# Reshaping a minibinder against a COQ10 START domain protein

The surface covered by this binder consisted of a mostly helical stretch and a short neighbouring loop, where nonpolar side chains lay among several arginines. It belonged to the target, a coenzyme Q-binding protein COQ10 START domain-containing protein from Pseudonocardiaceae. All structures and effects described here were predicted by a model, and none was tested experimentally.

Target sequence: MTGARYRFRSSWLLPGTVPERVFDVVTDLAGYPKWWSDVRAVRRVDDDTAELVCRSRLPFRIVVRMHRDHQDERTGLMRVRLSGDLDGTLAGAVRAAGAGTLLEITQDVQARKELLRRFDTVARPLFRANHALMMRRGHRGLSAYLA

Starting minibinder, 94 residues: RRRRLSRRRRRLVEYWLRNPEELLRQFRRLLRYILGDDDDDDNFVDIDDDDDEEEEYNEILEAFFRNPEQAAEFLAFWLRALAGDDDDDDDDRR

The two are predicted to dock like this:
């Protein structure tokens, strides 16, 4: 009730790349601005925590702290907790898929941004659409980076 | 709580609510800007090929028709934020 809740699921096929390579790049939070244009800045707080500034064409930025909750290269599973403008979880799983890798991403978050509450009728579907575009740019950016 | 649109923003919203065809045109223009992909112009192809993105665009338009006052307020806020004219932090707009 305190904020709009969003659940997203994405599947990124990354041809010609092994799961270990994808896992290493995706878990390196400081590297995100190198391949994901919507992630504008990353500041390390400690070994397990980073603060990310995300921006798209929406008239606000999203500042979120990511705390590493689980990261196991052996199983390919990773999870961070989010706090700040988004509260919740972001989880990833990598696995081999043919000659490449499939990265499954799930997000379960509440948006704390007052603008999204203020314009909730219009902002909900707009945020979802913008999120889909951000994820598409991330998929393309990671694919190019790994190539 | 808190209201608030500036006096200029409120007058703009009132204009659009009296001129709904203009409101719709400006709102659609904003959506094309927000949902356009900077990296290439074939984002319409990707949107058309991705049922989820087409559904989100349609949901936004449905939200517009459901609450045109909120849509007008959002549009006014957005256009001023892009221009840098409206300083949300100068008064108690939060």
């Amino acid at each position: 009730m305190t904020g709009a809740r969003y659940r997203f699921r994405s599947s990124w096929l990354l041809p010609g790349t092994v799961p270990e390579r994808v896992f290493d790049v995706v878990t390196d939070l400081a590297g995100y601005p190198k391949w994901w244009s919507d992630v504008r800045a990353v500041r390390r707080v400690d070994d397990d925590t980073a603060e990310l500034v995300c921006r798209s064409r929406l008239p606000f930025r999203i500042v979120v702290r990511m705390h590493r909750d689980h990261q196991d290269e052996r199983t390919g599973l990773m999870r961070v907790r989010l706090s700040g403008d988004l509260d919740g979880t972001l989880a990833g799983a990598v696995r081999a898929a043919g000659a490449g890798t499939l990265l499954e991403i799930t997000q379960d978050v509440q948006a704390r941004k007052e603008l999204l509450r203020r314009f909730d009728t219009v902002a909900r579907p707009l945020f979802r659409a913008n999120h889909a575009l951000m994820m598409r740019r991330g998929h393309r950016g990671l694919s190019a980076y790994l190539a | 709580r808190r209201r608030r649109l500036s006096r200029r923003r409120r007058r703009l919203v009132e204009y659009w609510l009296r001129n709904p065809e203009e409101l719709l045109r400006q709102f659609r223009r904003l959506l094309r800007y927000i949902l356009g992909d900077d990296d290439d112009d074939d984002n319409f192809v990707d949107i058309d090929d991705d049922d989820d993105e087409e559904e989100e665009y349609n949901e936004i338009l449905e939200a517009f028709f459901r609450n045109p006052e909120q849509a007008a307020e959002f549009l006014a806020f957005w256009l001023r934020a892009l221009a840098g004219d409206d300083d949300d932090d100068d008064d108690d707009r939060r």

Binder helix 2 reached from target R57 and L58 across to L133, helix 3 followed the target from T121 to R136, and helix 4 covered target P59, L115, F119 and V122. Each step introduced several mutations into the parent sequence, meaning the best binder up to that point.

## Helices 3 and 4 along the target's helical face

Step 1 combined E56F, E62D and A71G. In the binder, E56 had rested against target A129, A71 had grazed target V122, and E62 had lacked a steady partner. Predicted binding was essentially unchanged, and the parent sequence was kept. F56 reached target A132 as well as A129, but binder F27 lost target V122 and binder I34 lost target L126, so gains and losses may have cancelled.

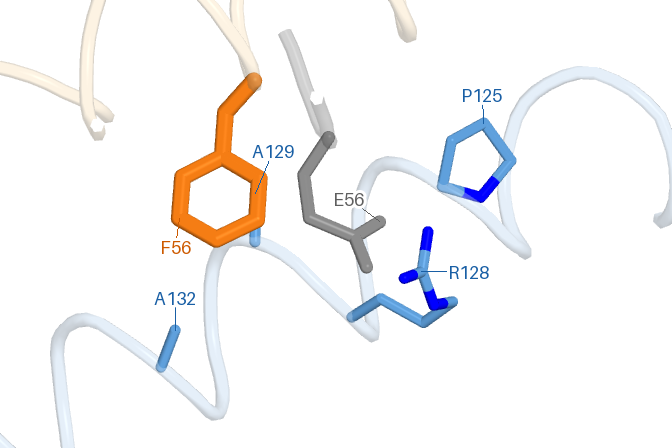
E56F is shown with target P125, R128, A129 and A132, with the old side chain gray, the new one orange and the target's residues blue. The close-ups each come from a single predicted structure, whose polar contacts are dashed; a bond that most other predictions lack is treated as absent in the text.

Step 2 introduced F27W, R32E, A63L and Q70N. F27 had touched target V122, R32 had brushed target R57, and A63 had met target T121. Q70 had hydrogen-bonded to target D120 and the backbone of T121 and V122. The set was predicted to be severely damaging, and the binder could not be placed reliably. Asparagine is one carbon shorter than glutamine and may have fallen short of that backbone, although the bulkier W27 and L63 could also have interfered.

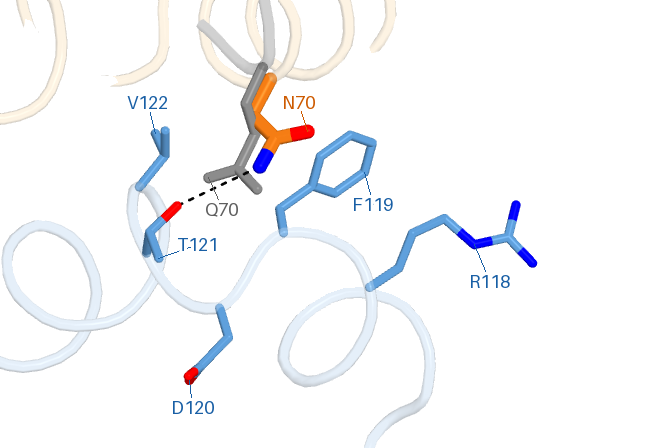
Q70N is shown beside target residues R118 through V122.

Step 3 paired E56Q, beside target A129, with Q70Y, again replacing the hydrogen-bonding glutamine. Predicted binding was greatly reduced, and no dependable arrangement emerged. A glutamine amide can donate and accept hydrogen bonds in a compact space, a geometry that a tyrosine ring probably could not reproduce.

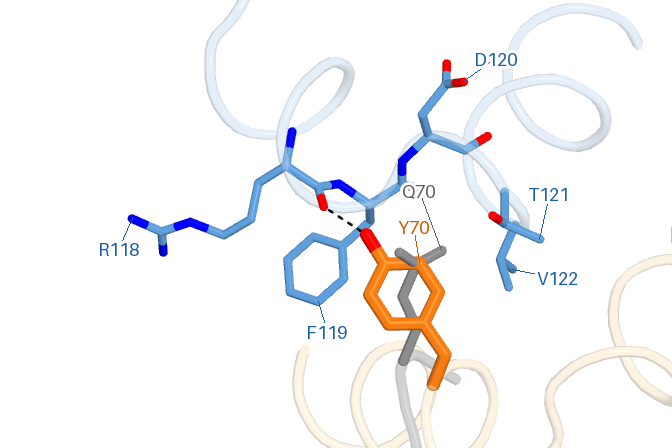
Q70Y is drawn with target R118, F119, D120, T121 and V122.

Step 4 made E53Q and W78F. E53 had formed a salt bridge with target R136, while W78 had lain across target R57, L58 and P59. The pair was predicted to improve binding and entered the parent sequence. Q53 only skimmed target L133 and R136, and F78 kept target L58 and P59. The smaller ring may have fitted this loop more comfortably, but the contacts alone did not explain the gain.

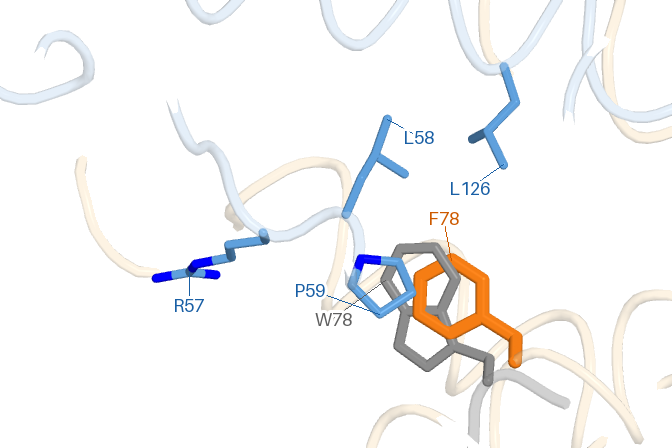
W78F appears with target R57, L58, P59 and L126.

Step 5 tried A71Q and D92S. A71 had sat just within reach of target V122, and D92, in the binder's tail, had paired with target R61. These mutations were predicted to impair binding severely, leaving no trustworthy model of the complex. Since glycine had been tolerated at position 71, there may have been room only for a small residue, though removing the tail's salt bridge was another possible cause.

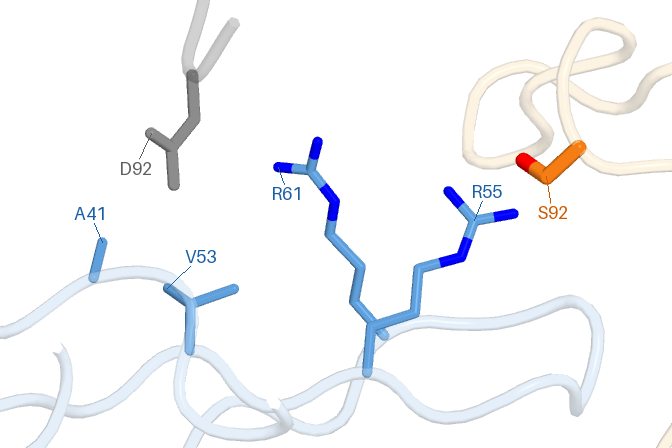
D92S, overlaid on the parent's pose, is shown with target A41, V53, R55 and R61.

## Helix 3 and the binder's loops

Step 6 brought together R3F, L31I, D39E and E56Y. R3 had made no lasting contact, L31 had grazed target L126, D39 had formed a salt bridge with target R140, and E56 had touched target A129. Predicted binding was improved, and all four were carried forward.

The binder shifted, with Y56 lying against target R128, A129 and A132. F3 and I31 had no steady partners, and E39 only brushed target R57. Alanines leave a shallow surface that a ring can cover, so Y56 was a plausible contributor. However, phenylalanine there had brought no net gain in step 1, so the added arginine contact or the accompanying mutations may have mattered.

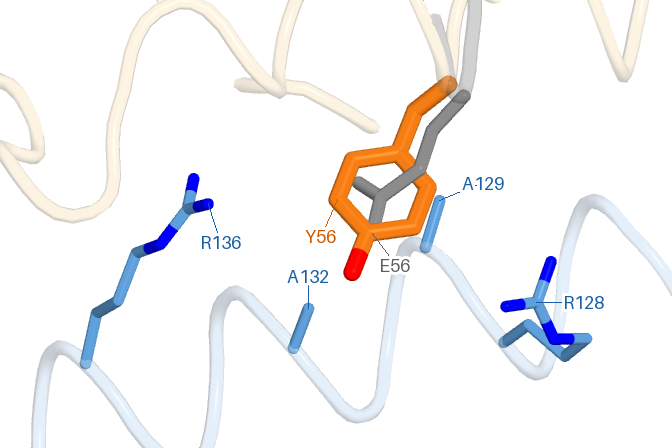
E56Y is shown against target R128, A129, A132 and R136.

Step 7 combined R4K, F27D, D49N and I60L. R4 had been free of steady contacts, F27 had touched target V122, D49 had paired with target R136, and I60 had covered target P125 and L126. A large reduction in binding was predicted, with no reliable placement of the binder. Putting a charged aspartate against valine was a likely cost, but it could not be separated from the other changes.

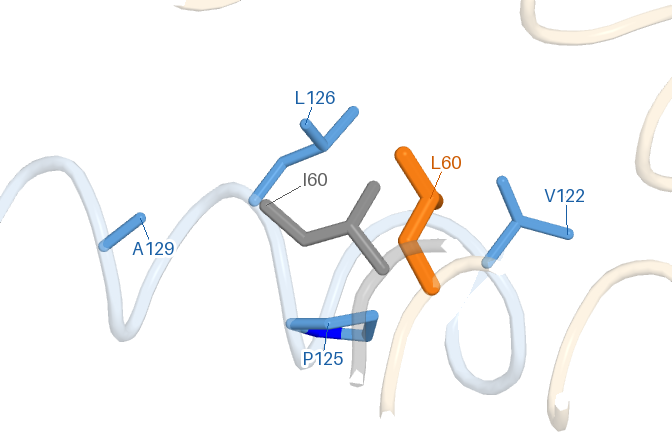
I60L is drawn with target V122, P125, L126 and A129.

Step 8 made R4E, Y56Q and N67L. R4 had no regular partner, Y56 had spanned target R128, A129 and A132, and N67 had touched target T121. The combination was predicted to be highly damaging. Q56 retained only target A129, and although L67 still met target T121, the binder moved and its A63 lost target T121 and P125. The result was consistent with a useful role for the tyrosine, without isolating it.

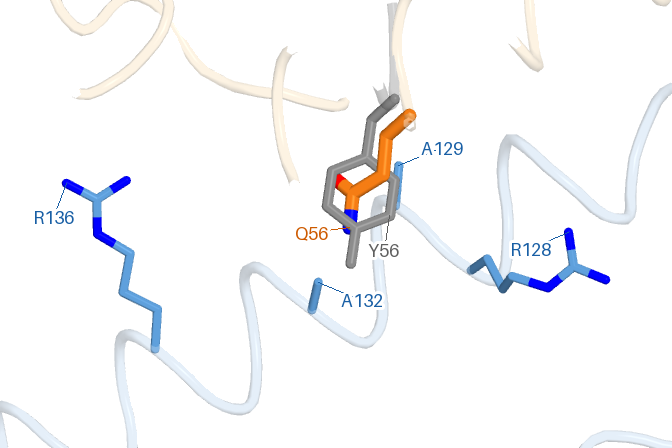
Y56Q appears beside target R128, A129, A132 and R136.

Step 9 paired V45L, at a loop position without a steady contact, with I60L, over target P125 and L126. Predicted binding was reduced. L60 reached the same two residues, but the binder shifted, separating its I34 from target L58 and its A63 from target P125. Leucine branches farther from the backbone than isoleucine, and that difference in shape may have disturbed the neighbouring packing.

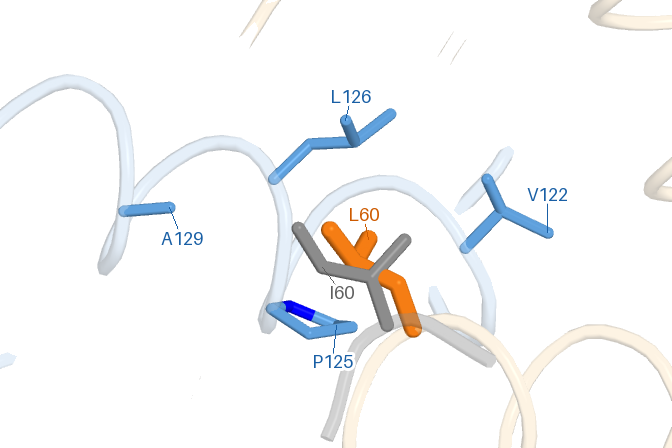
I60L is shown among target V122, P125, L126 and A129.

Step 10 introduced I47D and E59W. I47 had leaned on target R136, while E59 had touched target P125 and formed a salt bridge with target R128. The pair was predicted to impair binding. W59 lay against both of the old partners but could not offer a negative charge, and D47 found no steady contact. Either the lost charge pair or the lost loop packing could have been responsible.

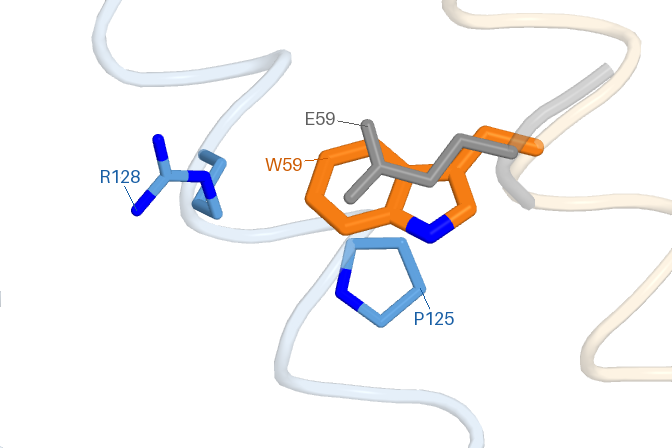
E59W is drawn with target P125 and R128.

## Helices 2 and 4 around the target's loops

Step 11 tested R9D and F77M. R9 had no persistent contact in this parent sequence, and F77 had rested on target P59 and L115. The mutations were predicted to be tolerated but were not retained. The binder shifted and M77 met target F119 instead, suggesting that a flexible nonpolar side chain could find alternative packing here.

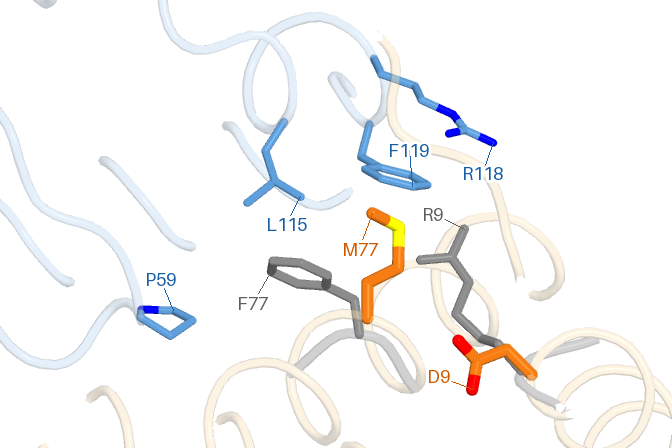
F77M and R9D are shown with target P59, L115, R118 and F119.

Step 12 combined I34T, D52E and E73Q. I34 had bridged target L58 and L126, D52 had grazed target R136, and E73 had lain against target F119. Predicted binding was reduced, even though E52 gained a salt bridge with target R136. T34 and Q73 kept their partners, while binder A63 and N67 lost target T121. Threonine, smaller and more polar than isoleucine, was probably a poorer match for two leucines.

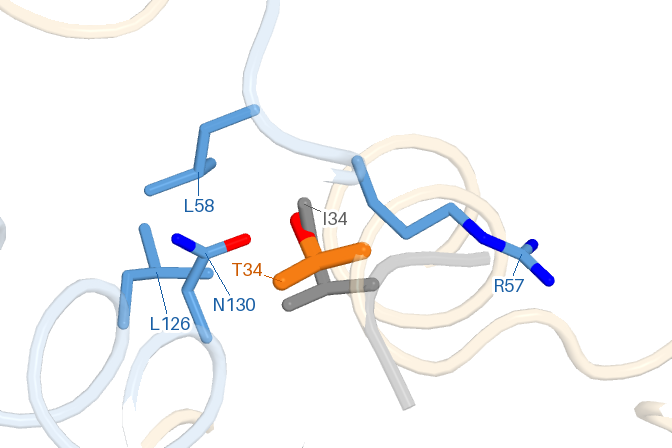
I34T appears with target R57, L58, L126 and N130.

Step 13 made V45Q, A63L, Q70N and F77L. V45 had lacked a steady partner, A63 had met target T121 and P125, Q70 had hydrogen-bonded along target D120 to V122, and F77 had covered target P59 and L115. Binding was predicted to be severely impaired, and the complex could not be modelled with confidence. A63L and Q70N had also appeared together in step 2, pointing to crowding at position 63, insufficient reach at 70, or both.

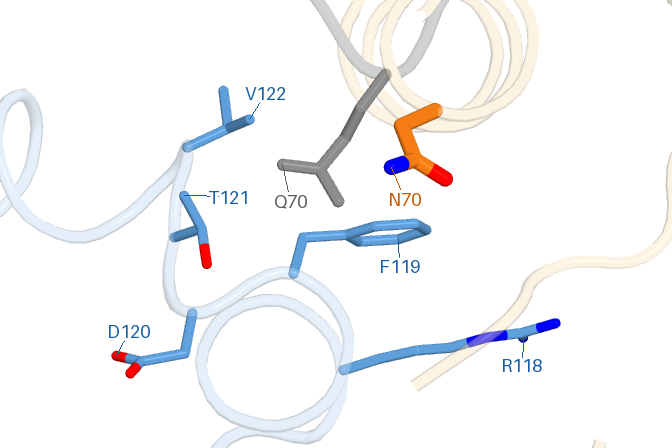
Q70N is drawn alongside target residues R118 through V122.

Step 14 introduced L30M, E73L and R80D. Of the old residues, only E73 had made a steady contact, with target F119. The set was predicted to be advantageous and became part of the parent sequence.

In the shifted complex, M30 reached target L126, L73 lay on target F119, binder F74 added target L115 and A123, and binder F3 met target E114. Leucine suits an aromatic neighbour better than a charged glutamate does, so broader nonpolar packing was a likely reason, though no single mutation could be credited. Binder Q70 lost its hydrogen bond to target D120 but kept those to the backbone, suggesting that the former was dispensable.

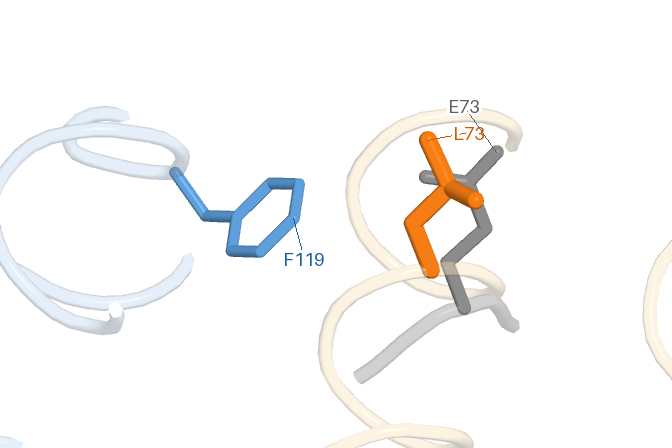
E73L is shown next to target F119.

Step 15 combined M30F, D38E, D52S and Q70T. M30 had touched target L126, D38 had paired with target R57, D52 had no stable partner, and Q70 had held the backbone of target T121 and V122. Predicted binding was sharply reduced. F30 still met target L126, but E38 lost the salt bridge, and T70 touched target F119 and V122 without the hydrogen bonds. As with asparagine and tyrosine, the replacement probably could not match glutamine's geometry, although the missing charge pair may have added to the cost.

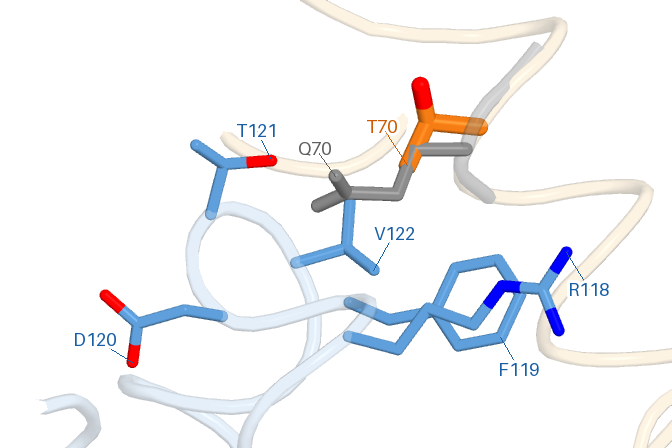
Q70T appears with target R118, F119, D120, T121 and V122.

Step 16 tried V45R and F78Y. V45 had skimmed target L133 and R136, and F78 had rested on target P59. Predicted binding stayed about the same, so the parent sequence was kept. R45 made no lasting contact and Y78 preserved the proline contact, suggesting that the added hydroxyl was accommodated without contributing much.

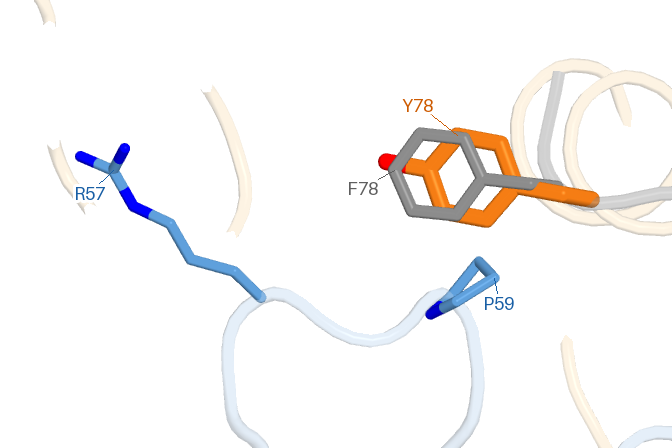
F78Y is drawn with target R57 and P59.

## The whole interface

The best design came from step 14 and carried R3F, L30M, L31I, D39E, E53Q, E56Y, E73L, W78F and R80D. Its predicted binding was greatly improved over the start, and its interface was modelled with confidence.

Final sequence: RRFRLSRRRRRLVEYWLRNPEELLRQFRRMIRYILGDDEDDDNFVDIDDDDDQEEYYNEILEAFFRNPEQAALFLAFFLDALAGDDDDDDDDRR

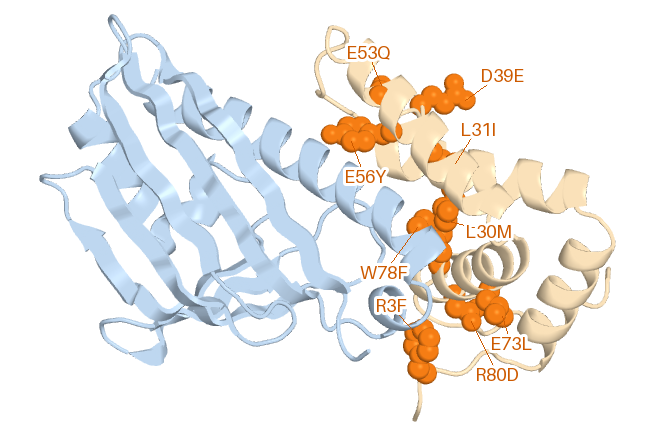
The final complex is shown with the target pale blue, the binder pale orange and the side chains that differ from the start as orange spheres.

The predictions favored broad nonpolar coverage of this target. Binder F27, M30, I34, I60 and F74 covered the patch around target V122 and L126, while binder F3, L73 and F77 gathered around target F119. The favored design also placed tyrosine at position 56 over target A129 and A132, and a single aromatic ring at 78 against target P59.

Among polar contacts, the predictions favored glutamine at binder position 70, hydrogen-bonded to the backbone of target T121 and V122. Every variant that replaced it fared far worse, although each carried other mutations too. Acidic residues at binder positions 38, 49 and 59 complemented target R57, R136 and R128, respectively.

Because mutations always came in groups, the changes to avoid remained inferences. In the binder, the predictions argued against replacing Q70, enlarging A63 or A71, putting polar residues at 27 or 34, altering the branching of I60, and giving up the salt bridges at 38, 49 and 59.